Biochemist: A glutamine touched by both antibody chains marks this site on an RNA polymerase sigma-70 region 2 domain-containing protein from Eubacteriales.

The target is: MLKEKVARAIRQLKKGKTEYFDEIYDLTRASVYYVIHGVLKDNYLVEDAMQETYVAFLNSIAKIDDEQNPLSYLLQIAKNKALDEARRMTRAAGANIDDVEIATSDVTVSDLPLLEHARQNLSDDEFRILELTTIYGYRRVEVAKMLGEPISTINWKYNKIIKKVKTFYGEVYNEK

The starting Fv is: VH: QVQLQQSGAELVKPGASVKLSCKASGYSFTDRIMNWVRQRPEQGLEWIGWILPAPGDAQYNEKFKGKATLTTDTSSSTAYMQLSRLTSEDSAVYFCARDRSPGSMAYWGQGTLVTVSA VL: DIVMTQSPATLSVTPGDRVSLSCRASQSTKNPVHWYQQKSHESPRLLIKYAKFLESGIPSRFSGSGSGSDFTLSINSVEPEDVGVYYCQNSKGSALTFGAGTKLELK

Here is the predicted structure of the unmutated complex.
């Protein structure tokens, strides 16, 4: 659904209908923010990296294959921009790049607090499957291929993860 | 539709503080940063800072650190700017403005005139 | 902070003219430059984002170009309602900065 909406908006933008950039931004900003915020602590660095992400995306718009997973392409740009900024910060501070820890933050965006809670409470393998399906929009058959696991194994893990995420939903939104 | 409604004009004395408000509607208030911009009489635009309503982190133009304090009330979808130790140099129109995409300001409040007069 | 220098300060034009407004950044910005129009007694209006992308609802006579440190707003056929002050704005880095503005007037 999100993947198809983004692909349709990209096709319109390629035709020169520049108003469709606003639709792409509205559809994707939360996912882009989530990916970048998983790397960078400072909100102004996050906003700068978001800006660089969309500039890079727009400059490459003609080359984007809208029949592939263009949301994944956008999010890969986002991750790369955030990592580039993190590396610049560690070099400026004199720290070893290999010692850079990906930080999590207490920053809440209304559609991301569940994902941050899941990041804290799922194993790395579980969170990777959730990330690939929910943030990057891959189908489970694609995830099975990417991870080198049988589709039946991915389906079983996915169902277990979704049950945990439903529990997290209560924990995140019922604290009142 | 996105609307930003700012509080009414303020007439204050030097040395006082004022708290300006910007009430947002038509979108999820916590999803977007809110900018504040100053325009002094017959002058251009100056960026004051921005705030991310949740968790309330703000970034300031160095010129306005110590002068401006940005806060929000997410339950009322309202952004606030407190200006302290006012002087005649602070007499201006103050805008709130929300992004449409990172770095740009697509939605603007109507502005609040602050006049600092002895 | 990146200083944005706009020229000219005032531009007098006849309706139908093609005009170009210049904005120079003190450092390369890699295109996070935006353009605004402010008419008398109004709030600023976003025209162009990221140097060249037209904001929704803005007439197609407006266009933006440039990269690095030199940016241009063009109006290909000025109309009387285009009178106002035009600002460029940089969003690279931790501080957002505006140019001093170019006043567009009819004469």
């Amino acid at each position: 659904m999100l993947k198809e909406k983004v692909a349709r908006a990209i096709r319109q933008l390629k035709k020169g209908k520049t108003e469709y950039f606003d639709e792409i931004y509205d559809l994707t900003r939360a996912s882009v923010y989530y990916v970048i915020h998983g790397v960078l602590k400072d909100n102004y660095l996050v906003e700068d990296a978001m800006q660089e992400t969309y500039v890079a995306f727009l400059n490459s718009i003609a080359k984007i294959d809208d029949e592939q997973n263009p949301l994944s392409y956008l999010l890969q740009i986002a991750k790369n921009k955030a990592l580039d900024e993190a590396r610049r910060m560690t070099r400026a501070a004199g720290a070893n790049i290999d010692d850079v820890e990906i930080a999590t933050s207490d920053v809440t965006v209304s559609d991301l607090p569940l994902l941050e809670h899941a990041r804290q409470n799922l194993s790395d393998d579980e969170f990777r499957i959730l990330e690939l399906t929910t943030i990057y929009g891959y189908r489970r058959v694609e995830v099975a291929k990417m991870l080198g696991e049988p589709i039946s194994t991915i389906n079983w893990k996915y169902n277990k993860i979704i049950k945990k995420v439903k529990t997290f939903y209560g924990e995140v939104y019922n604290e009142k | 539709q996105v609307q930003l409604q700012q509080s009414g004009a303020e007439l204050v004395k030097p040395g006082a503080s004022v708290k300006l408000s910007c009430k947002a509607s038509g979108y999820s208030f916590t999803d977007r940063i809110m900018n504040w911009v100053r325009q002094r009489p017959e002058q251009g635009l100056e960026w004051i800072g921005w705030i991310l309503p949740a968790p309330g982190d703000a970034q300031y133009n160095e010129k306005f650190k110590g002068k401006a304090t940005l806060t929000t009330d997410t339950s009322s979808s309202t952004a606030y700017m407190q200006l302290s130790r006012l002087t005649s140099e602070d007499s201006a129109v103050y805008f709130c403005a929300r992004d449409r995409s990172p770095g740009s300001m697509a939605y603007w409040g109507q502005g609040t005139l602050v006049t600092v007069s002895a | 902070d990146i200083v944005m220098t706009q020229s000219p300060a005032t531009l007098s034009v006849t309706p139908g003219d093609r005009v170009s407004l210049s904005c120079r950044a003190s450092q390369s910005t890699k295109n996070p430059v935006h353009w605004y129009q402010q008419k008398s007694h109004e709030s600023p209006r976003l025209l162009i984002k990221y140097a060249k992308f037209l904001e929704s609802g803005i007439p197609s006579r407006f266009s933006g170009s440039g990269s690095g440190s030199d940016f241009t707003l063009s109006i290909n056929s000025v109309e009387p309602e285009d009178v106002g002050v035009y600002y460029c704005q940089n969003s690279k880095g931790s501080a957002l900065t505006f140019g001093a503005g170019t006043k567009l007037e009819l004469k």

Structural biologist: That is target Q51, flanked by acidic and aromatic residues. Numbering is sequential along each chain; binder residues carry VH or VL, and unprefixed ones are the target's. Every structure and binding change here is computed, not measured.

Biochemist: Does VH P102L improve recognition of the target?

Structural biologist: No, predicted recognition worsens. This CDR-H3 proline nestles among Y25, M50, Q51 and Y54, whereas the mutant cannot be placed reliably. The compact ring may fit there, or shape the loop, better than leucine.

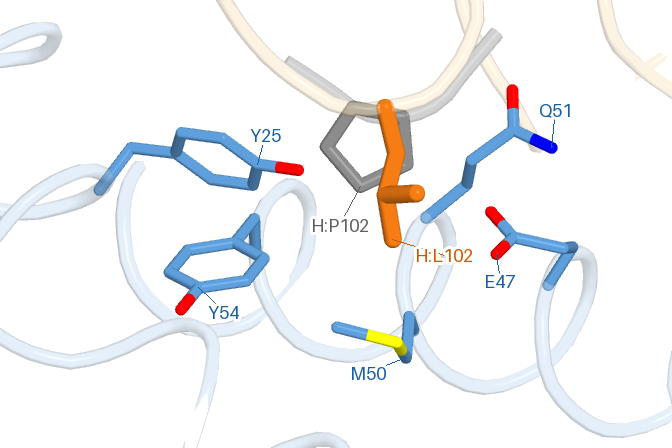
VH P102L beside target Y25, M50, Q51 and Y54, with the old side chain gray, the new one orange and target residues blue. Here and below, any dashes link polar atoms that lie close in one sampled model; a bond that most other predictions lack is treated as absent in the text.

Biochemist: Quick check on VH D57M: gain, loss, or wash?

Structural biologist: A predicted loss. The CDR-H2 aspartate rests against N43 and hydrogen-bonds to it. Methionine is longer and uncharged, but without a dependable structure the cause stays open.

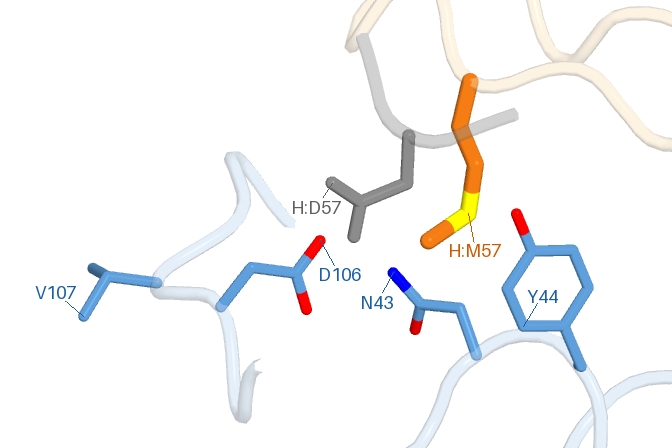
VH D57M near target N43 and Y44.

Biochemist: Does VH R100H + VL S91T raise, lower, or preserve binding?

Structural biologist: Lowers it, in the model. The CDR-H3 arginine forms salt bridges with D22 and D26, and the CDR-L3 serine hydrogen-bonds to Q51. The mutant's contacts are uncertain. A shorter, mostly neutral histidine probably serves those acids poorly, though either substitution could be responsible.

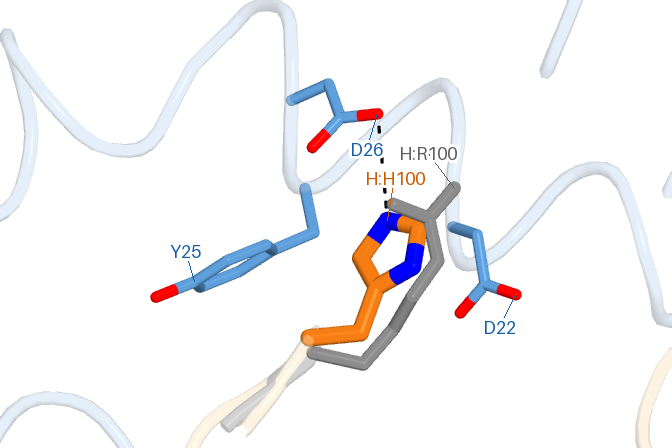
VH R100H with target D22, Y25 and D26.

Biochemist: Is recognition better with VL S56T?

Structural biologist: No, it is predicted to stay about level. Both hydroxyl-bearing residues hydrogen-bond from CDR-L2 to D22. Elsewhere, VL F53 picks up L13 and T18 while VL G93 loses its backbone bond to D48. The starting design remains the incumbent.

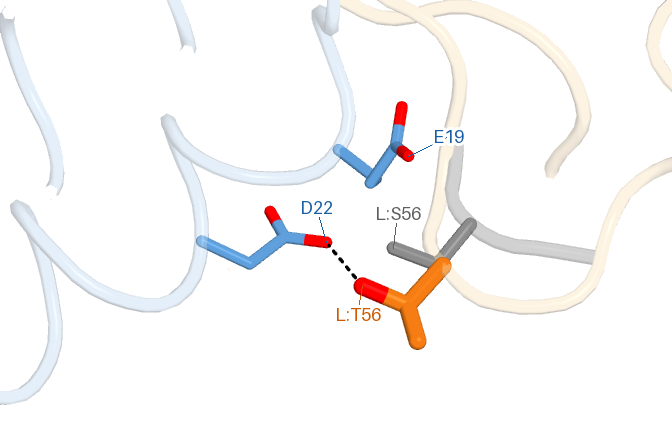
VL S56T near target E19 and D22.

Biochemist: VL K92Y+G93N: gain, loss, or wash?

Structural biologist: A computed loss. In CDR-L3, the lysine pairs with E52 and the glycine backbone bonds to D48. No trustworthy pose emerges for the mutant. Losing either the charge or glycine's flexibility could be costly.

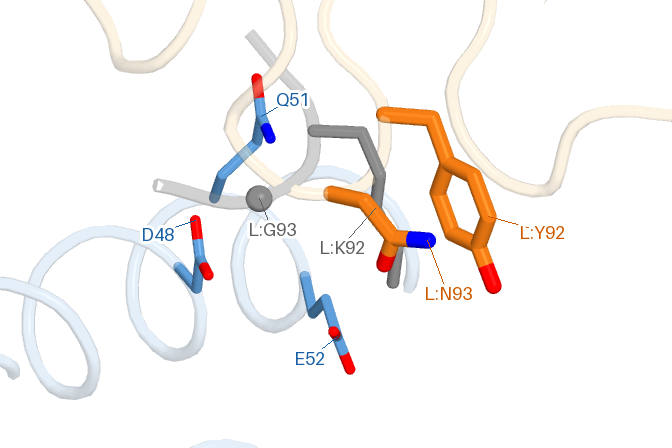
VL K92Y+G93N with target D48, Q51 and E52.

Biochemist: Tell me whether VH A54L raises, lowers, or preserves binding.

Structural biologist: Raises it, by prediction. The CDR-H2 alanine has no lasting contact, while leucine reaches L132, plausibly burying more hydrophobic surface. This mutant becomes the incumbent.

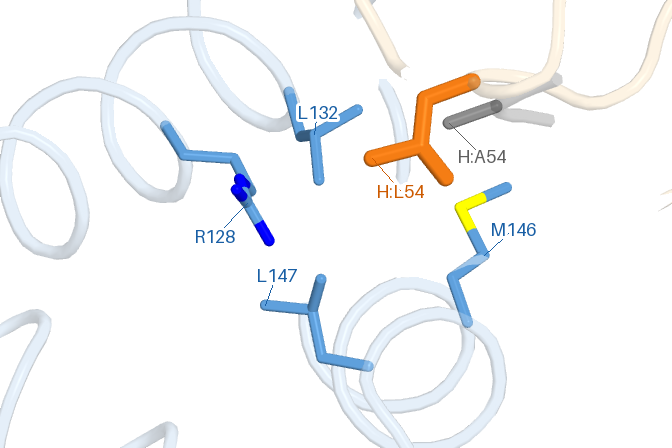
VH A54L near target L132 and M146, with the old binder overlaid on the new pose.

Biochemist: Does VH D31W+P102L + VL S94F improve recognition?

Structural biologist: No, modelled recognition worsens. In the incumbent, VH D31 in CDR-H1 bonds through its backbone to R29, VH P102 meets Y25, M50 and Q51, and VL S94 in CDR-L3 touches Y44. The bulkier mutant has no reliable placement. VH P102L is already unfavorable alone, so the other two cannot be judged.

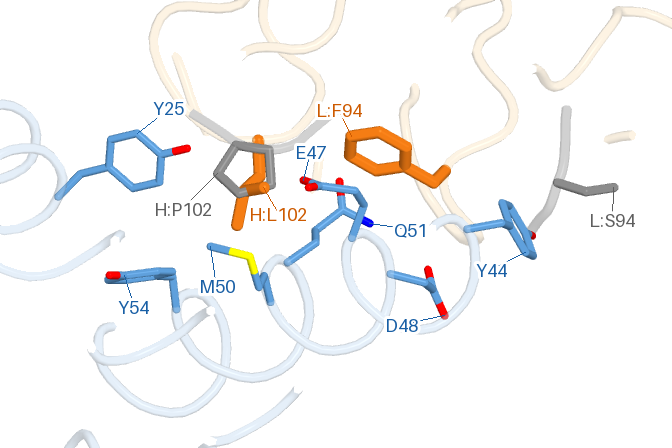
VH P102L + VL S94F with target Y25, Y44, M50 and Q51.

Biochemist: Is VH G103F a gain, a loss, or a wash?

Structural biologist: A predicted wash. The CDR-H3 glycine only grazes Q51, while phenylalanine lies against E47 and Q51. VH D99 also approaches the like-charged E47, perhaps offsetting the added packing. Glycine stays.

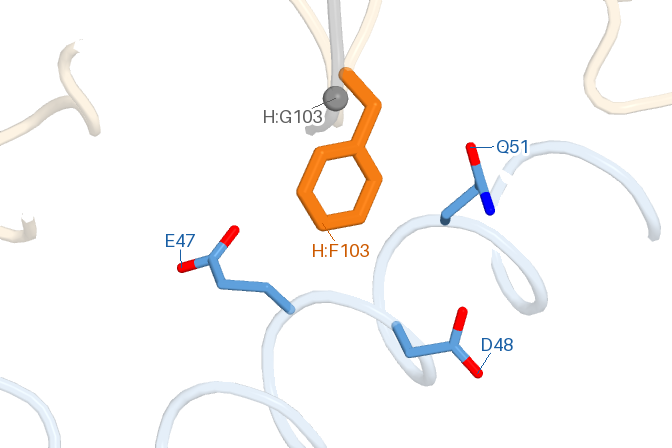
VH G103F beside target E47, D48 and Q51.

Biochemist: Does VH P55N raise, lower, or preserve binding?

Structural biologist: Raises it, in the calculation. The CDR-H2 proline leans on Y138; asparagine instead hydrogen-bonds to Y33. That bond, or a freer backbone, may outweigh the loss of contacts from VH S101 to Y25 and VL S56 to D22. It is carried forward.

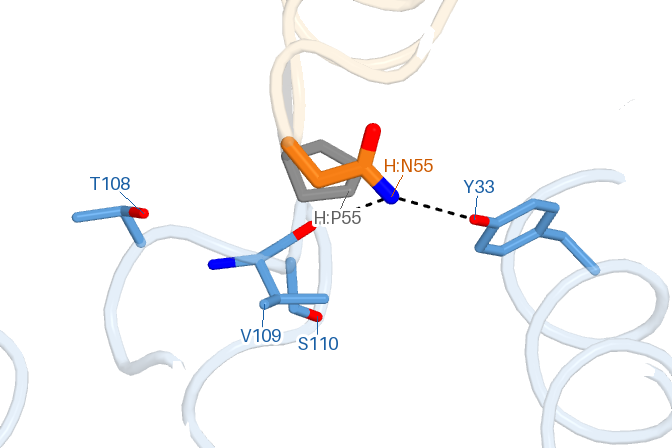
VH P55N near target Y33 and V109, with the old binder overlaid on the new pose.

Biochemist: Does VH S101P + VL P32A confer better recognition?

Structural biologist: Yes, predicted recognition improves. The CDR-H3 serine touches F21, while proline meets both F21 and Y25, and its ring generally suits aromatic faces. VL position 32, in CDR-L1, only brushes Q51 either way, but nearby VL K30 gains a salt bridge to E52. The credit cannot be divided, and both join the incumbent.

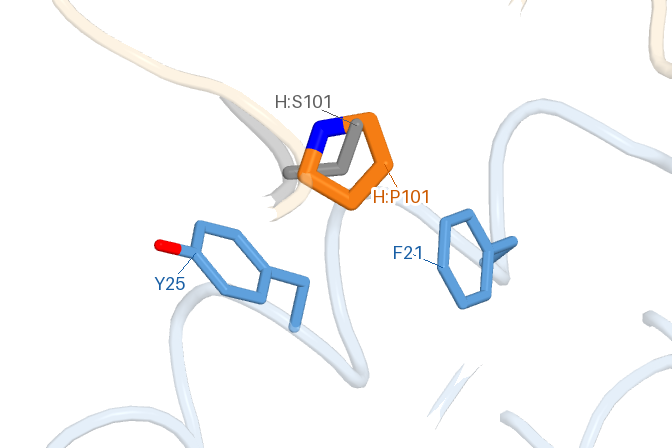
VH S101P with target F21 and Y25.

Biochemist: VH G103F on this incumbent: gain, loss, or wash?

Structural biologist: A large predicted loss. Phenylalanine again replaces a glancing touch on Q51 with packing against E47 and Q51, so its own contacts don't explain the drop. Farther off, VH L52 leaves Y33 and VH A58 loses a backbone bond to N43, although other contacts form. Perhaps the intervening substitutions leave the loop more dependent on glycine.

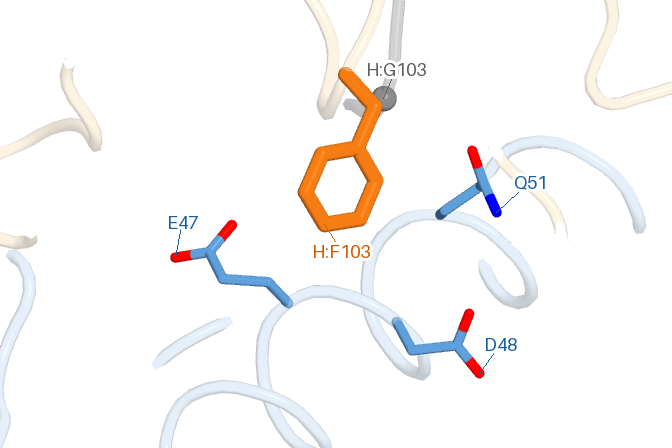
VH G103F with target E47, D48 and Q51.

Biochemist: Is binding raised, lowered, or preserved by VH L52N+D57I + VL N31L?

Structural biologist: Raised, the model says. In CDR-H2, VH L52N gives up packing on Y33 and merely skims it and E47, while VH D57I trades N43 for D42 and Y44. In CDR-L1, VL N31L goes from no stable contact to resting on N59. The pose shifts, and VH D31 gains a salt bridge to R29 as VH R32 swaps D26 for Y25. Removing a negative charge near D42 may help, but VH D57M also removes it and fares worse, so shape or the accompanying changes probably matter. All three are kept.

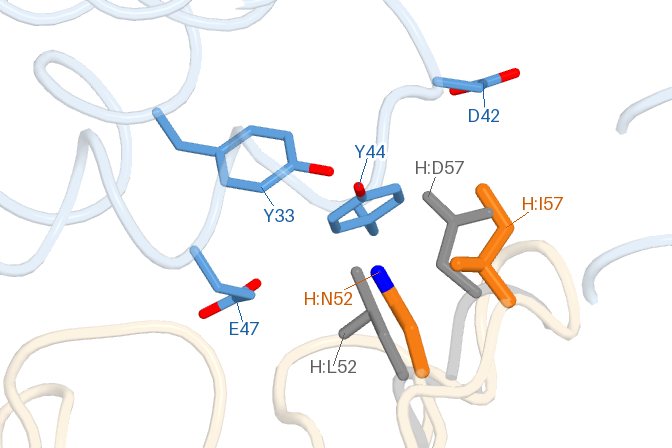
VH L52N+D57I near target Y33, D42, Y44 and E47, with the old binder overlaid on the new pose.

Biochemist: Does VH T30K+P53K improve recognition?

Structural biologist: No, computed recognition worsens. The CDR-H1 threonine lightly touches R128, M146 and L147, and its replacement just reaches R29. VH position 53, in CDR-H2, has no steady partner either way. The pose moves, parting VH R32 from Y25 and VH P102 from Y54, so the harm may be indirect.

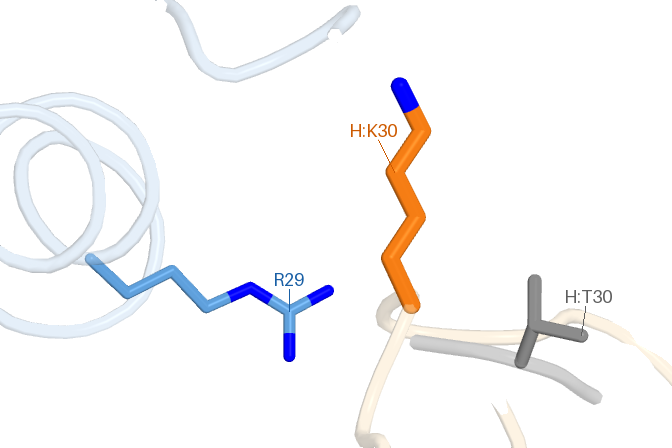
VH T30K near target R29, with the old binder overlaid on the new pose.

Biochemist: Quick check on VL L31F+L54Y: gain, loss, or wash?

Structural biologist: A wash, by prediction. Phenylalanine keeps leucine's contact with N59 and adds V55 and L58. In CDR-L2, leucine grazes T18, and tyrosine grazes T18 and E19. VL Y50 loses target Y54, possibly cancelling any benefit. The incumbent stands.

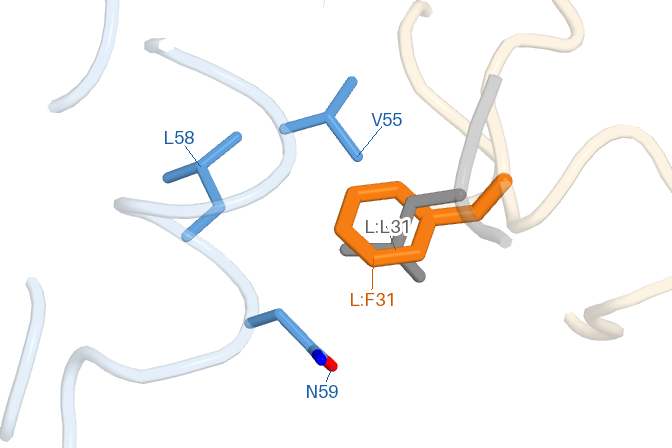
VL L31F beside target V55, L58 and N59.

Biochemist: Which design is best overall?

Structural biologist: The one with VH L52N+A54L+P55N+D57I+S101P + VL N31L+P32A, predicted to bind far better than the start, with a confidently modelled interface.

Its sequence is: VH: QVQLQQSGAELVKPGASVKLSCKASGYSFTDRIMNWVRQRPEQGLEWIGWINPLNGIAQYNEKFKGKATLTTDTSSSTAYMQLSRLTSEDSAVYFCARDRPPGSMAYWGQGTLVTVSA VL: DIVMTQSPATLSVTPGDRVSLSCRASQSTKLAVHWYQQKSHESPRLLIKYAKFLESGIPSRFSGSGSGSDFTLSINSVEPEDVGVYYCQNSKGSALTFGAGTKLELK

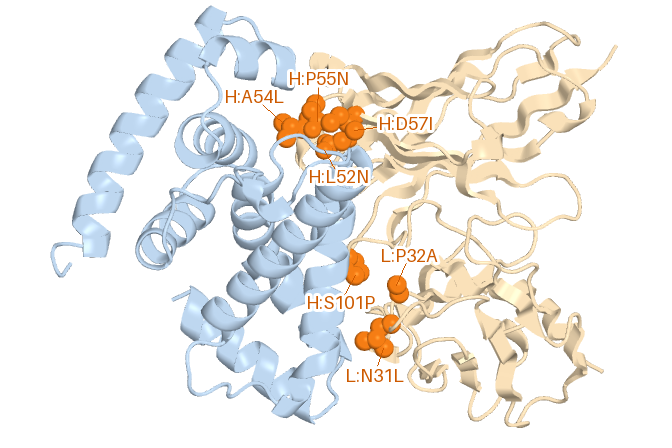
The final complex, with the target pale blue, the binder pale orange and side chains that differ from the start as orange spheres.

Biochemist: So what does this target want from a binder?

Structural biologist: The predictions favor compact prolines at VH 101 and 102 against F21, Y25 and Y54, with aromatic VL Y50 and VL F53 alongside. Around that core, they favor positive side chains facing acids, VH R100 at D26, VL K49 at D22, and VL K30 and VL K92 at E52, while VL S91 hydrogen-bonds to Q51. In CDR-H2, leucine at VH 54 and asparagine at VH 55 each help as single substitutions, although the latter's bond to Y33 does not persist. Aliphatic residues at VH 57 and VL 31, like proline at VH 101, have support only in combination.

They disfavor leucine at VH 102, methionine at VH 57, lysines together at VH 30 and 53, and the combinations that remove VH R100 or VL K92. Phenylalanine at VH 103 is neutral or very costly depending on its background, so extra contact alone does not ensure better predicted binding.